Side-chain choices in an antibody against a DUF5675 domain-containing protein

A phenylalanine on a helix, next to a tryptophan, gives this site on the DUF5675 domain-containing protein an aromatic patch among polar loops and arginines. The binder is an antibody Fv, whose residues are marked HC or LC and numbered sequentially along the heavy or light chain. All structures and binding changes here come from computation, and none has been checked by measurement.

Target sequence: MKTVQIYRTWHDKSEPTSKQTLGFMTVQDEFGRPLFAGICMERGWVDNKKMVSCIPVGLYEIRLEKSPRFNRLLWEVYGVENRSECKFHAANYWFQLNGCIAPGQLLKDINKDGYYDVTNSRNTLNNFHAAMGNDTRAILHISNK

Starting Fv: VH: QVQLQESGPGLVKPSETLSLTCTVSGFSVSDSDWHWVRQAPGKGLEWLGVIYISGITNYNTPFTSRLTISVDTSKNQFSLKLSSVTAADTAVYYCARSVNNALEHWGQGTLVTVSS VL: EIVLTQSPDFQSVTPKEKVTITCRASQSVEDSLHWYQQKPDQSPKLLIKHASESLSGIPSRFSGSGSGTDFTLTINSLEAEDAATYYCQQDQGQVWTFGQGTKLEIK

The predicted pose of the binder on its target:
Amino acid sequence: MKTVQIYRTWHDKSEPTSKQTLGFMTVQDEFGRPLFAGICMERGWVDNKKMVSCIPVGLYEIRLEKSPRFNRLLWEVYGVENRSECKFHAANYWFQLNGCIAPGQLLKDINKDGYYDVTNSRNTLNNFHAAMGNDTRAILHISNK
Amino acid sequence: QVQLQESGPGLVKPSETLSLTCTVSGFSVSDSDWHWVRQAPGKGLEWLGVIYISGITNYNTPFTSRLTISVDTSKNQFSLKLSSVTAADTAVYYCARSVNNALEHWGQGTLVTVSS
Amino acid sequence: EIVLTQSPDFQSVTPKEKVTITCRASQSVEDSLHWYQQKPDQSPKLLIKHASESLSGIPSRFSGSGSGTDFTLTINSLEAEDAATYYCQQDQGQVWTFGQGTKLEIK
């Protein structure tokens, strides 16, 4: 089973509500061979609160599921306490997320609001899907630092 | 299968607030991003703003002080309020749903005339 | 704000001809550019998304190309029903914008 790793490396400390978390994302096959690397963006950590927070650190199963919102197959995170519809999907800006994970190529402050955004999110998502191949299940490990 | 329908008054007096509602069927209003776009007679399309699934809104720059977009989950609707209207706000108003940031579903449009 | 400039503003064309419409962005929008068709007294209709992605229910004579700042919508064999105004739109910026439109008329 392939393993997806997210290393959260930067955490927004804005008050009253943290807005974003930035990190690196990798995919490895069953033998530990690297298949994918990129940047990822999530919402800030706000105690796993629905619609506001990224999901907790830990181990999850992810599954390839049809998303009615996006009308396509997307990788969805399963087993998140009190959360549903946590997916990998394209987004350039933190405010386009509500608990999902946006892959990207580079960090840039595209809209000059003082928060880093990710570039080429849609192409990077497609590269992530290609790295997953024909698999429909995988392991996700989210860790700080 | 997703359908959007604009409703509201077709005539609004200058300085008053233009208020429109979009009724969504075939999809939950809580599960998507929703947009308003307008078109003045004989002119092009003008994006007004969006409400994201998170509830965060972004408005086109000229409208930041006058525009409010909101969601009513109990009625499966989202709405537009545009304050302090003038004749320049006369337009056909469209509601729309984005899928992967493309505007895939549109309402039929409603003409709003701003006149004394 | 990202400005989209279409060319031409207007074109009168004969059925069966190949038509190209261009859209130029004031800064790179990557592939975050979409094309819409609007017939008189109708809502806009999405034709092409993400520069070149085709859609179910859209005739195969419509195709899109380009990335970055220069984009093209092509109609390979124009039909009379294609008389409409065509718009490009970008979503790369926080503020979304449309091009000014290109009106096609049929002789």

This Fv is the first template, meaning the best design so far, on which each trial builds. Its HC Y52 and HC I56 lie against target F95, while LC D31 and LC E53 form salt bridges with target R122.

Introduce HC N101V and LC E30Q in trial 1 and you get a steep decline in predicted binding. In the template, HC N101 in CDR-H3 grazes target Q96, and LC E30 in CDR-L1 hydrogen-bonds to the backbone of target N120. The variant cannot be placed reliably on the target, so contacts cannot explain the decline or assign it to either mutation.

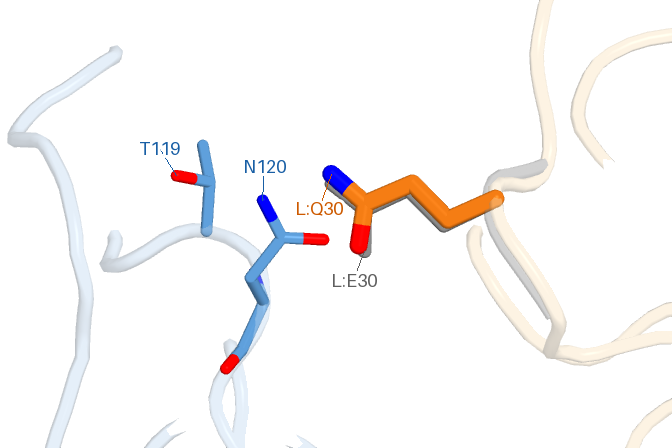
LC E30Q, overlaid on the template's pose near target T119 and N120, with the old side chain gray, the new one orange and target residues blue. Each close-up shows one of several predicted models, with close polar atoms joined by dashes; some don't hold up in repeat predictions, and the text doesn't count them.

In trial 2, predicted affinity after HC I56Y and LC H50D stands below that of the template. The tyrosine, in CDR-H2, rests against target W94 and F95 as isoleucine did. The aspartate, in CDR-L2, keeps histidine's contact with target R122 and adds a salt bridge, but LC D31 loses its own bridge to that arginine.

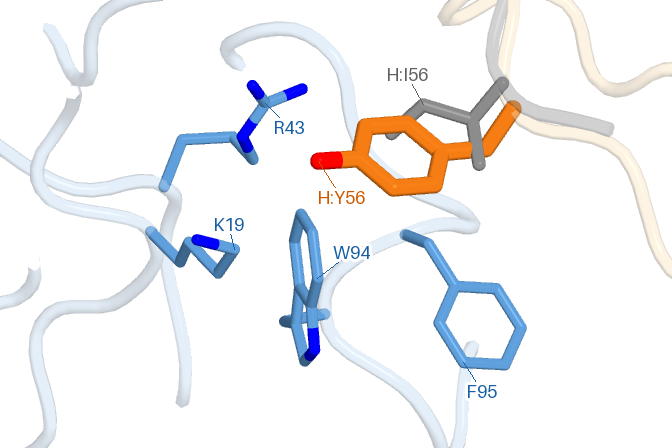
HC I56Y beside target R43, W94 and F95.

LC H50D alone, in trial 3, is a predicted loss for binding. The aspartate again pairs with target R122, and HC N100 gains a backbone hydrogen bond there, but LC D31 and LC E53 both lose their salt bridges. The added carboxylate probably competes for an arginine that already has partners.

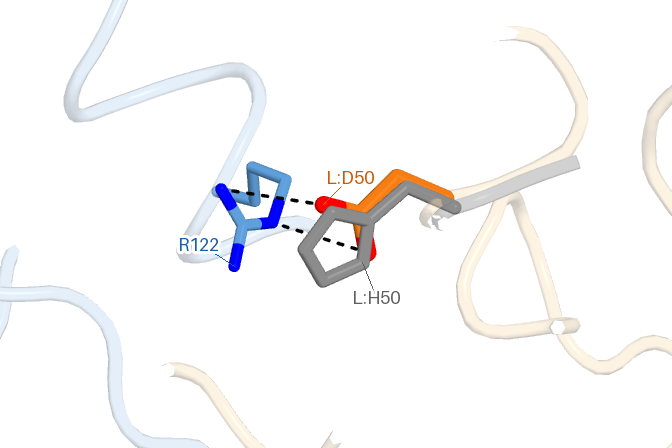
LC H50D beside target R122.

Introduce HC N101F in trial 4 and modelled binding improves. Where asparagine only brushed target Q96, phenylalanine settles against target A90 and Q96. HC Y52 gains a hydrogen bond to target Q96 and LC Q92 a backbone one to target N92, while HC N100 loses its bond to the backbone of target F70. The benefit could come from the ring, the removal of asparagine or these nearby adjustments. HC N101F joins the template.

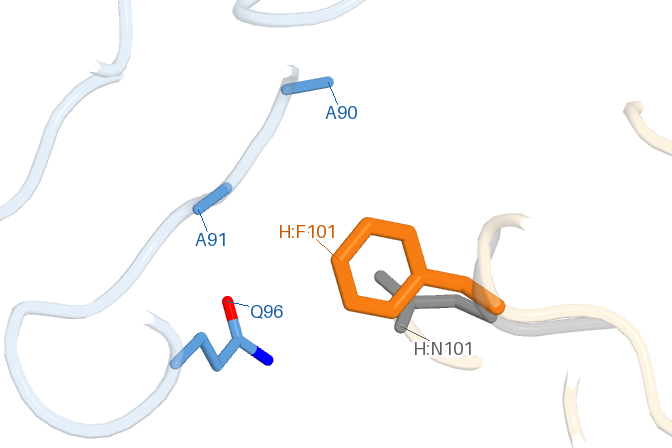
HC N101F beside target A90, A91 and Q96.

Computed affinity after HC Y52H, in trial 5, falls below the template's. This CDR-H2 tyrosine lies across target F95 and Q96 and hydrogen-bonds to the latter, whereas histidine touches only F95. The smaller ring seems unable to span both helix residues.

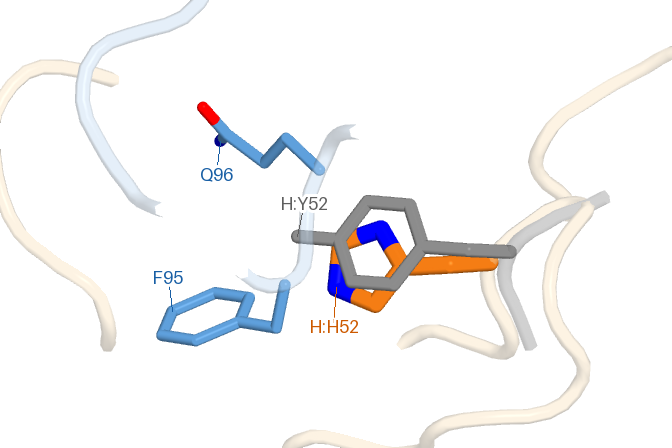
HC Y52H beside target F95 and Q96.

In trial 6, LC G93I is a large predicted loss. The glycine, in CDR-L3, makes only glancing contact with target Y93. Isoleucine reaches target I110, but neighbouring LC Q94 loses its hydrogen bond to target N111. Glycine permits backbone shapes that a branched residue resists, so the new contact may come at the price of a strained loop.

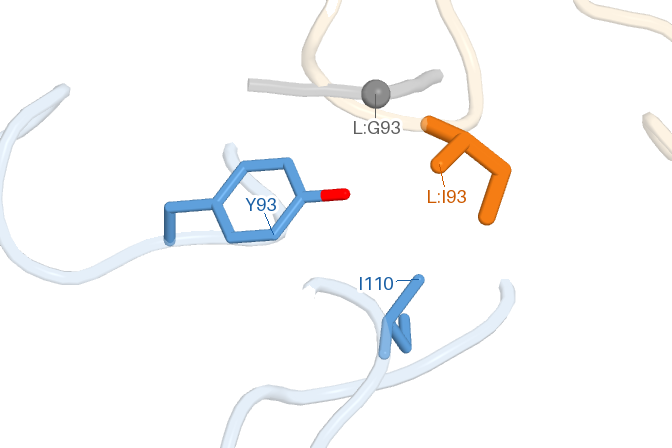
LC G93I beside target Y93 and I110.

Introduce LC Q94I in trial 7 and predicted binding drops sharply. This CDR-L3 glutamine touches target F95, hydrogen-bonds to target N111 and makes a backbone hydrogen bond with target Y93. Isoleucine sits against the same residues without those bonds. The bond from HC Y52 to target Q96 and the backbone bond from LC Q92 to target N92 also disappear. Hydrophobic contact appears to be a poor substitute for this polar network.

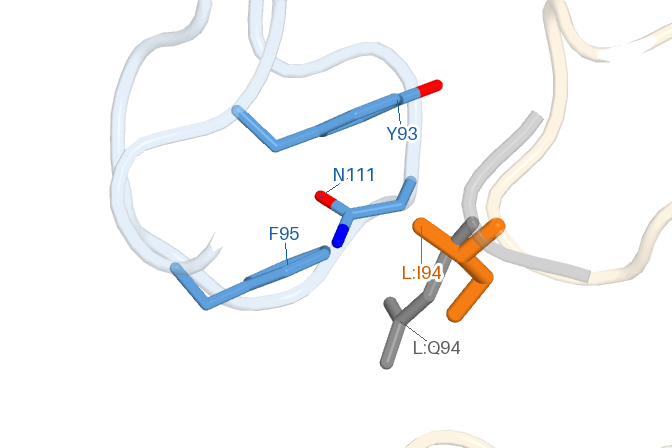
LC Q94I beside target Y93, F95 and N111.

In trial 8, expected affinity after HC S54D and HC I56L stands below that of the template. Within CDR-H2, the aspartate keeps serine's contact with target N98, adds target M51 and forms a salt bridge with target R43. HC I53 also reaches target N98. However, leucine holds target F95 without W94, and HC Y52 loses its bond to target Q96. These losses may outweigh the gains, though neither mutation is tested alone.

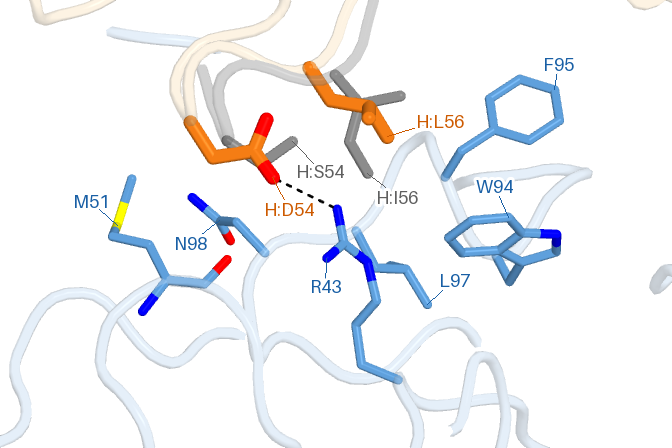
HC S54D and HC I56L among target R43, M51, W94, F95 and N98.

LC Q92Y, in trial 9, is a predicted gain for binding. This CDR-L3 position gives up its hydrogen bonds to target N92, keeps its backbone bond to target Y93 and now leans on target I110. An aromatic ring against that hydrophobic side chain plausibly offers more than polar bonds that must compete with water. LC Q92Y is carried forward.

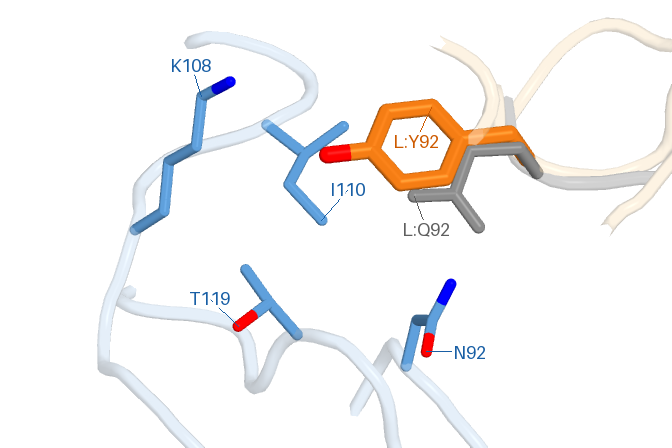
LC Q92Y beside target N92, K108, I110 and T119.

Introduce HC F101G in trial 10 and you get essentially no shift in computed binding. Phenylalanine touches target A90, A91 and Q96, while glycine has no lasting contact. HC Y52 loses its bond to target Q96, and HC R97 moves its hydrogen bond from the backbone of target P68 to that of R69. The contacts do not explain this tolerance, which cautions against crediting trial 4 to the ring's packing alone. The template keeps HC F101.

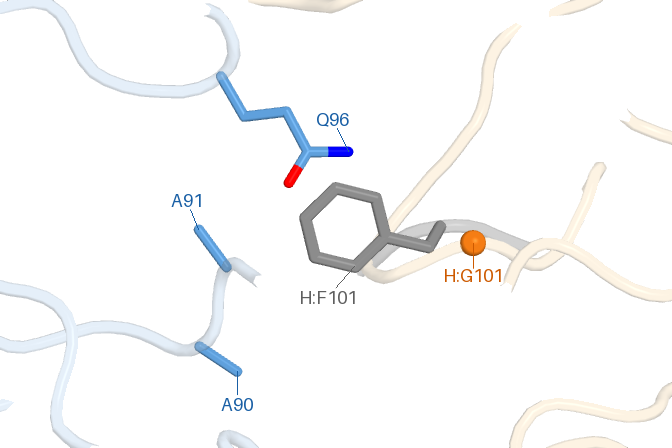
HC F101G beside target A90, A91 and Q96.

In trial 11, predicted affinity after HC N100D and LC Y92K is about level with the template's. The CDR-H3 aspartate stays against target F70 and adds a salt bridge to target R122. Lysine keeps the backbone bond to target Y93 but trades target I110 for packing and a hydrogen bond with target N92. LC D91 gains a backbone bond to target N92, and LC Q94 gains contact with target Y93. The mutations may each be neutral or may cancel, and neither is kept.

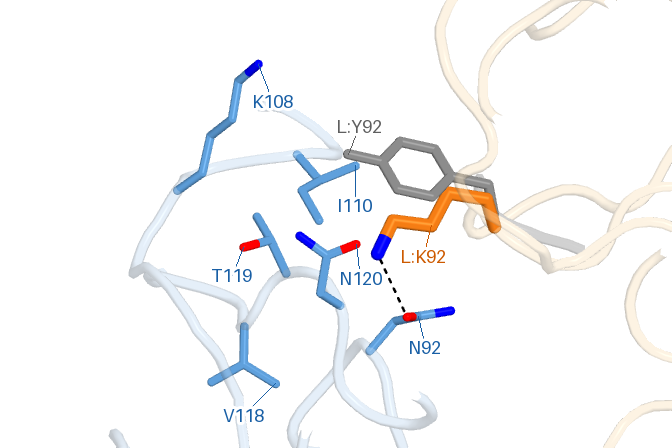
LC Y92K near target N92, K108, I110 and T119.

HC F101Y with LC D31R, in trial 12, is a loss for modelled binding. Tyrosine touches target F70, Q96 and R122 and hydrogen-bonds to the backbone of target A90. In CDR-L1, arginine gives up aspartate's salt bridge to target R122 and finds no stable partner, although LC D91 picks up such a bridge. Placing like charges together is a plausible cause, but the pairing leaves that unproven.

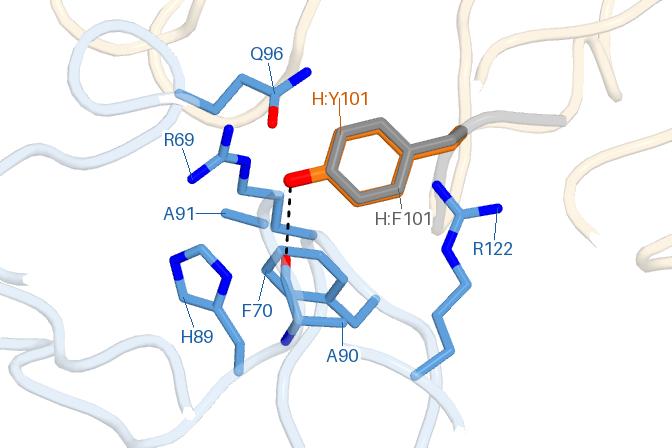
HC F101Y among target F70, A90, Q96 and R122.

Introduce LC H50Q and LC Y92V in trial 13 and expected binding falls a long way. Glutamine lies against target R122 as histidine did, while valine keeps the backbone bond to target Y93 but misses target I110. HC Y52 loses its bond to target Q96, and HC N100 leaves target F70. The disturbance thus reaches the heavy chain, and either mutation could be responsible.

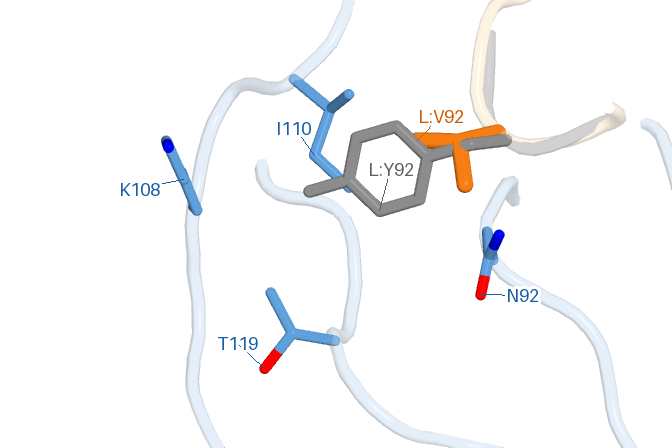
LC Y92V beside target N92, K108, I110 and T119.

In trial 14, predicted affinity after HC I56D and HC N58I stands above that of the template. Both CDR-H2 positions stay against target F95, and the aspartate exchanges contact with target W94 for a salt bridge to target R43, on a strand. Elsewhere, HC F101 meets target F70, LC Q94 meets target Y93, and LC Y92 gains a backbone bond to target N92. Charge pairing and a more hydrophobic neighbour for target F95 may both help, but their shares cannot be separated. Both mutations are kept.

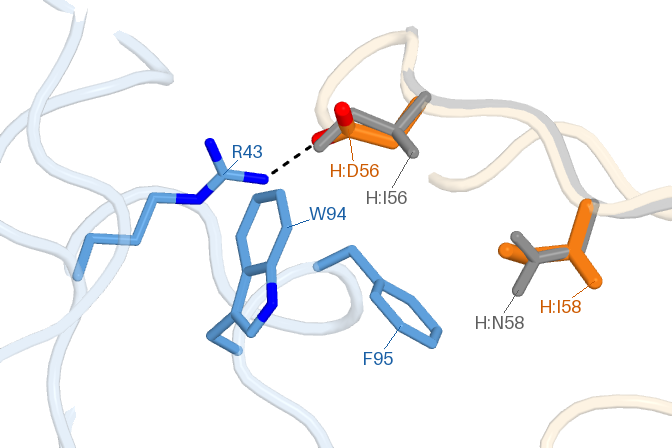
HC I56D and HC N58I beside target R43, W94 and F95.

The best design overall carries HC I56D, HC N58I, HC N101F and LC Q92Y. It is predicted to bind far better than the starting Fv, and its interface is modelled with confidence.

Final Fv: VH: QVQLQESGPGLVKPSETLSLTCTVSGFSVSDSDWHWVRQAPGKGLEWLGVIYISGDTIYNTPFTSRLTISVDTSKNQFSLKLSSVTAADTAVYYCARSVNFALEHWGQGTLVTVSS VL: EIVLTQSPDFQSVTPKEKVTITCRASQSVEDSLHWYQQKPDQSPKLLIKHASESLSGIPSRFSGSGSGTDFTLTINSLEAEDAATYYCQQDYGQVWTFGQGTKLEIK

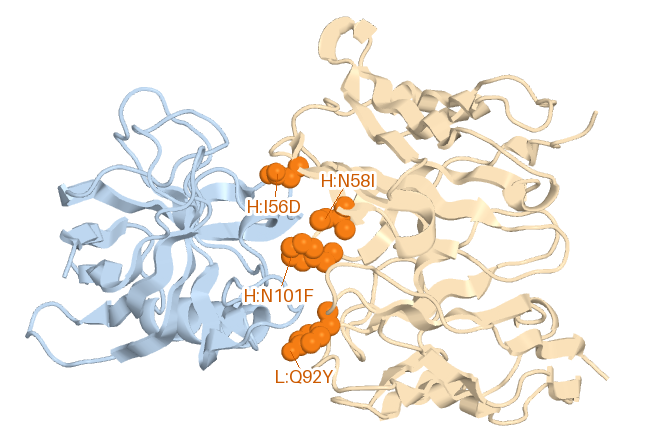
The final complex, with the target pale blue, the binder pale orange and side chains that differ from the start as orange spheres.

The predictions favor a binder that surrounds target F95 and Q96, with tyrosine at HC 52 and, as a pair, aspartate at HC 56 facing target R43 and isoleucine at HC 58. At HC 101 they prefer phenylalanine to asparagine, although glycine does about as well as phenylalanine in a later template. In CDR-L3 they favor tyrosine at LC 92 against target I110, glycine at LC 93 and a hydrogen-bonding glutamine at LC 94 by target N111. Around target R122, they favor keeping LC D31 and LC H50.

They disfavor histidine at HC 52, isoleucine at LC 93 or LC 94, a competing acid at LC 50 and, less certainly, a positive charge at LC 31. A new contact is best weighed against the existing ones it displaces.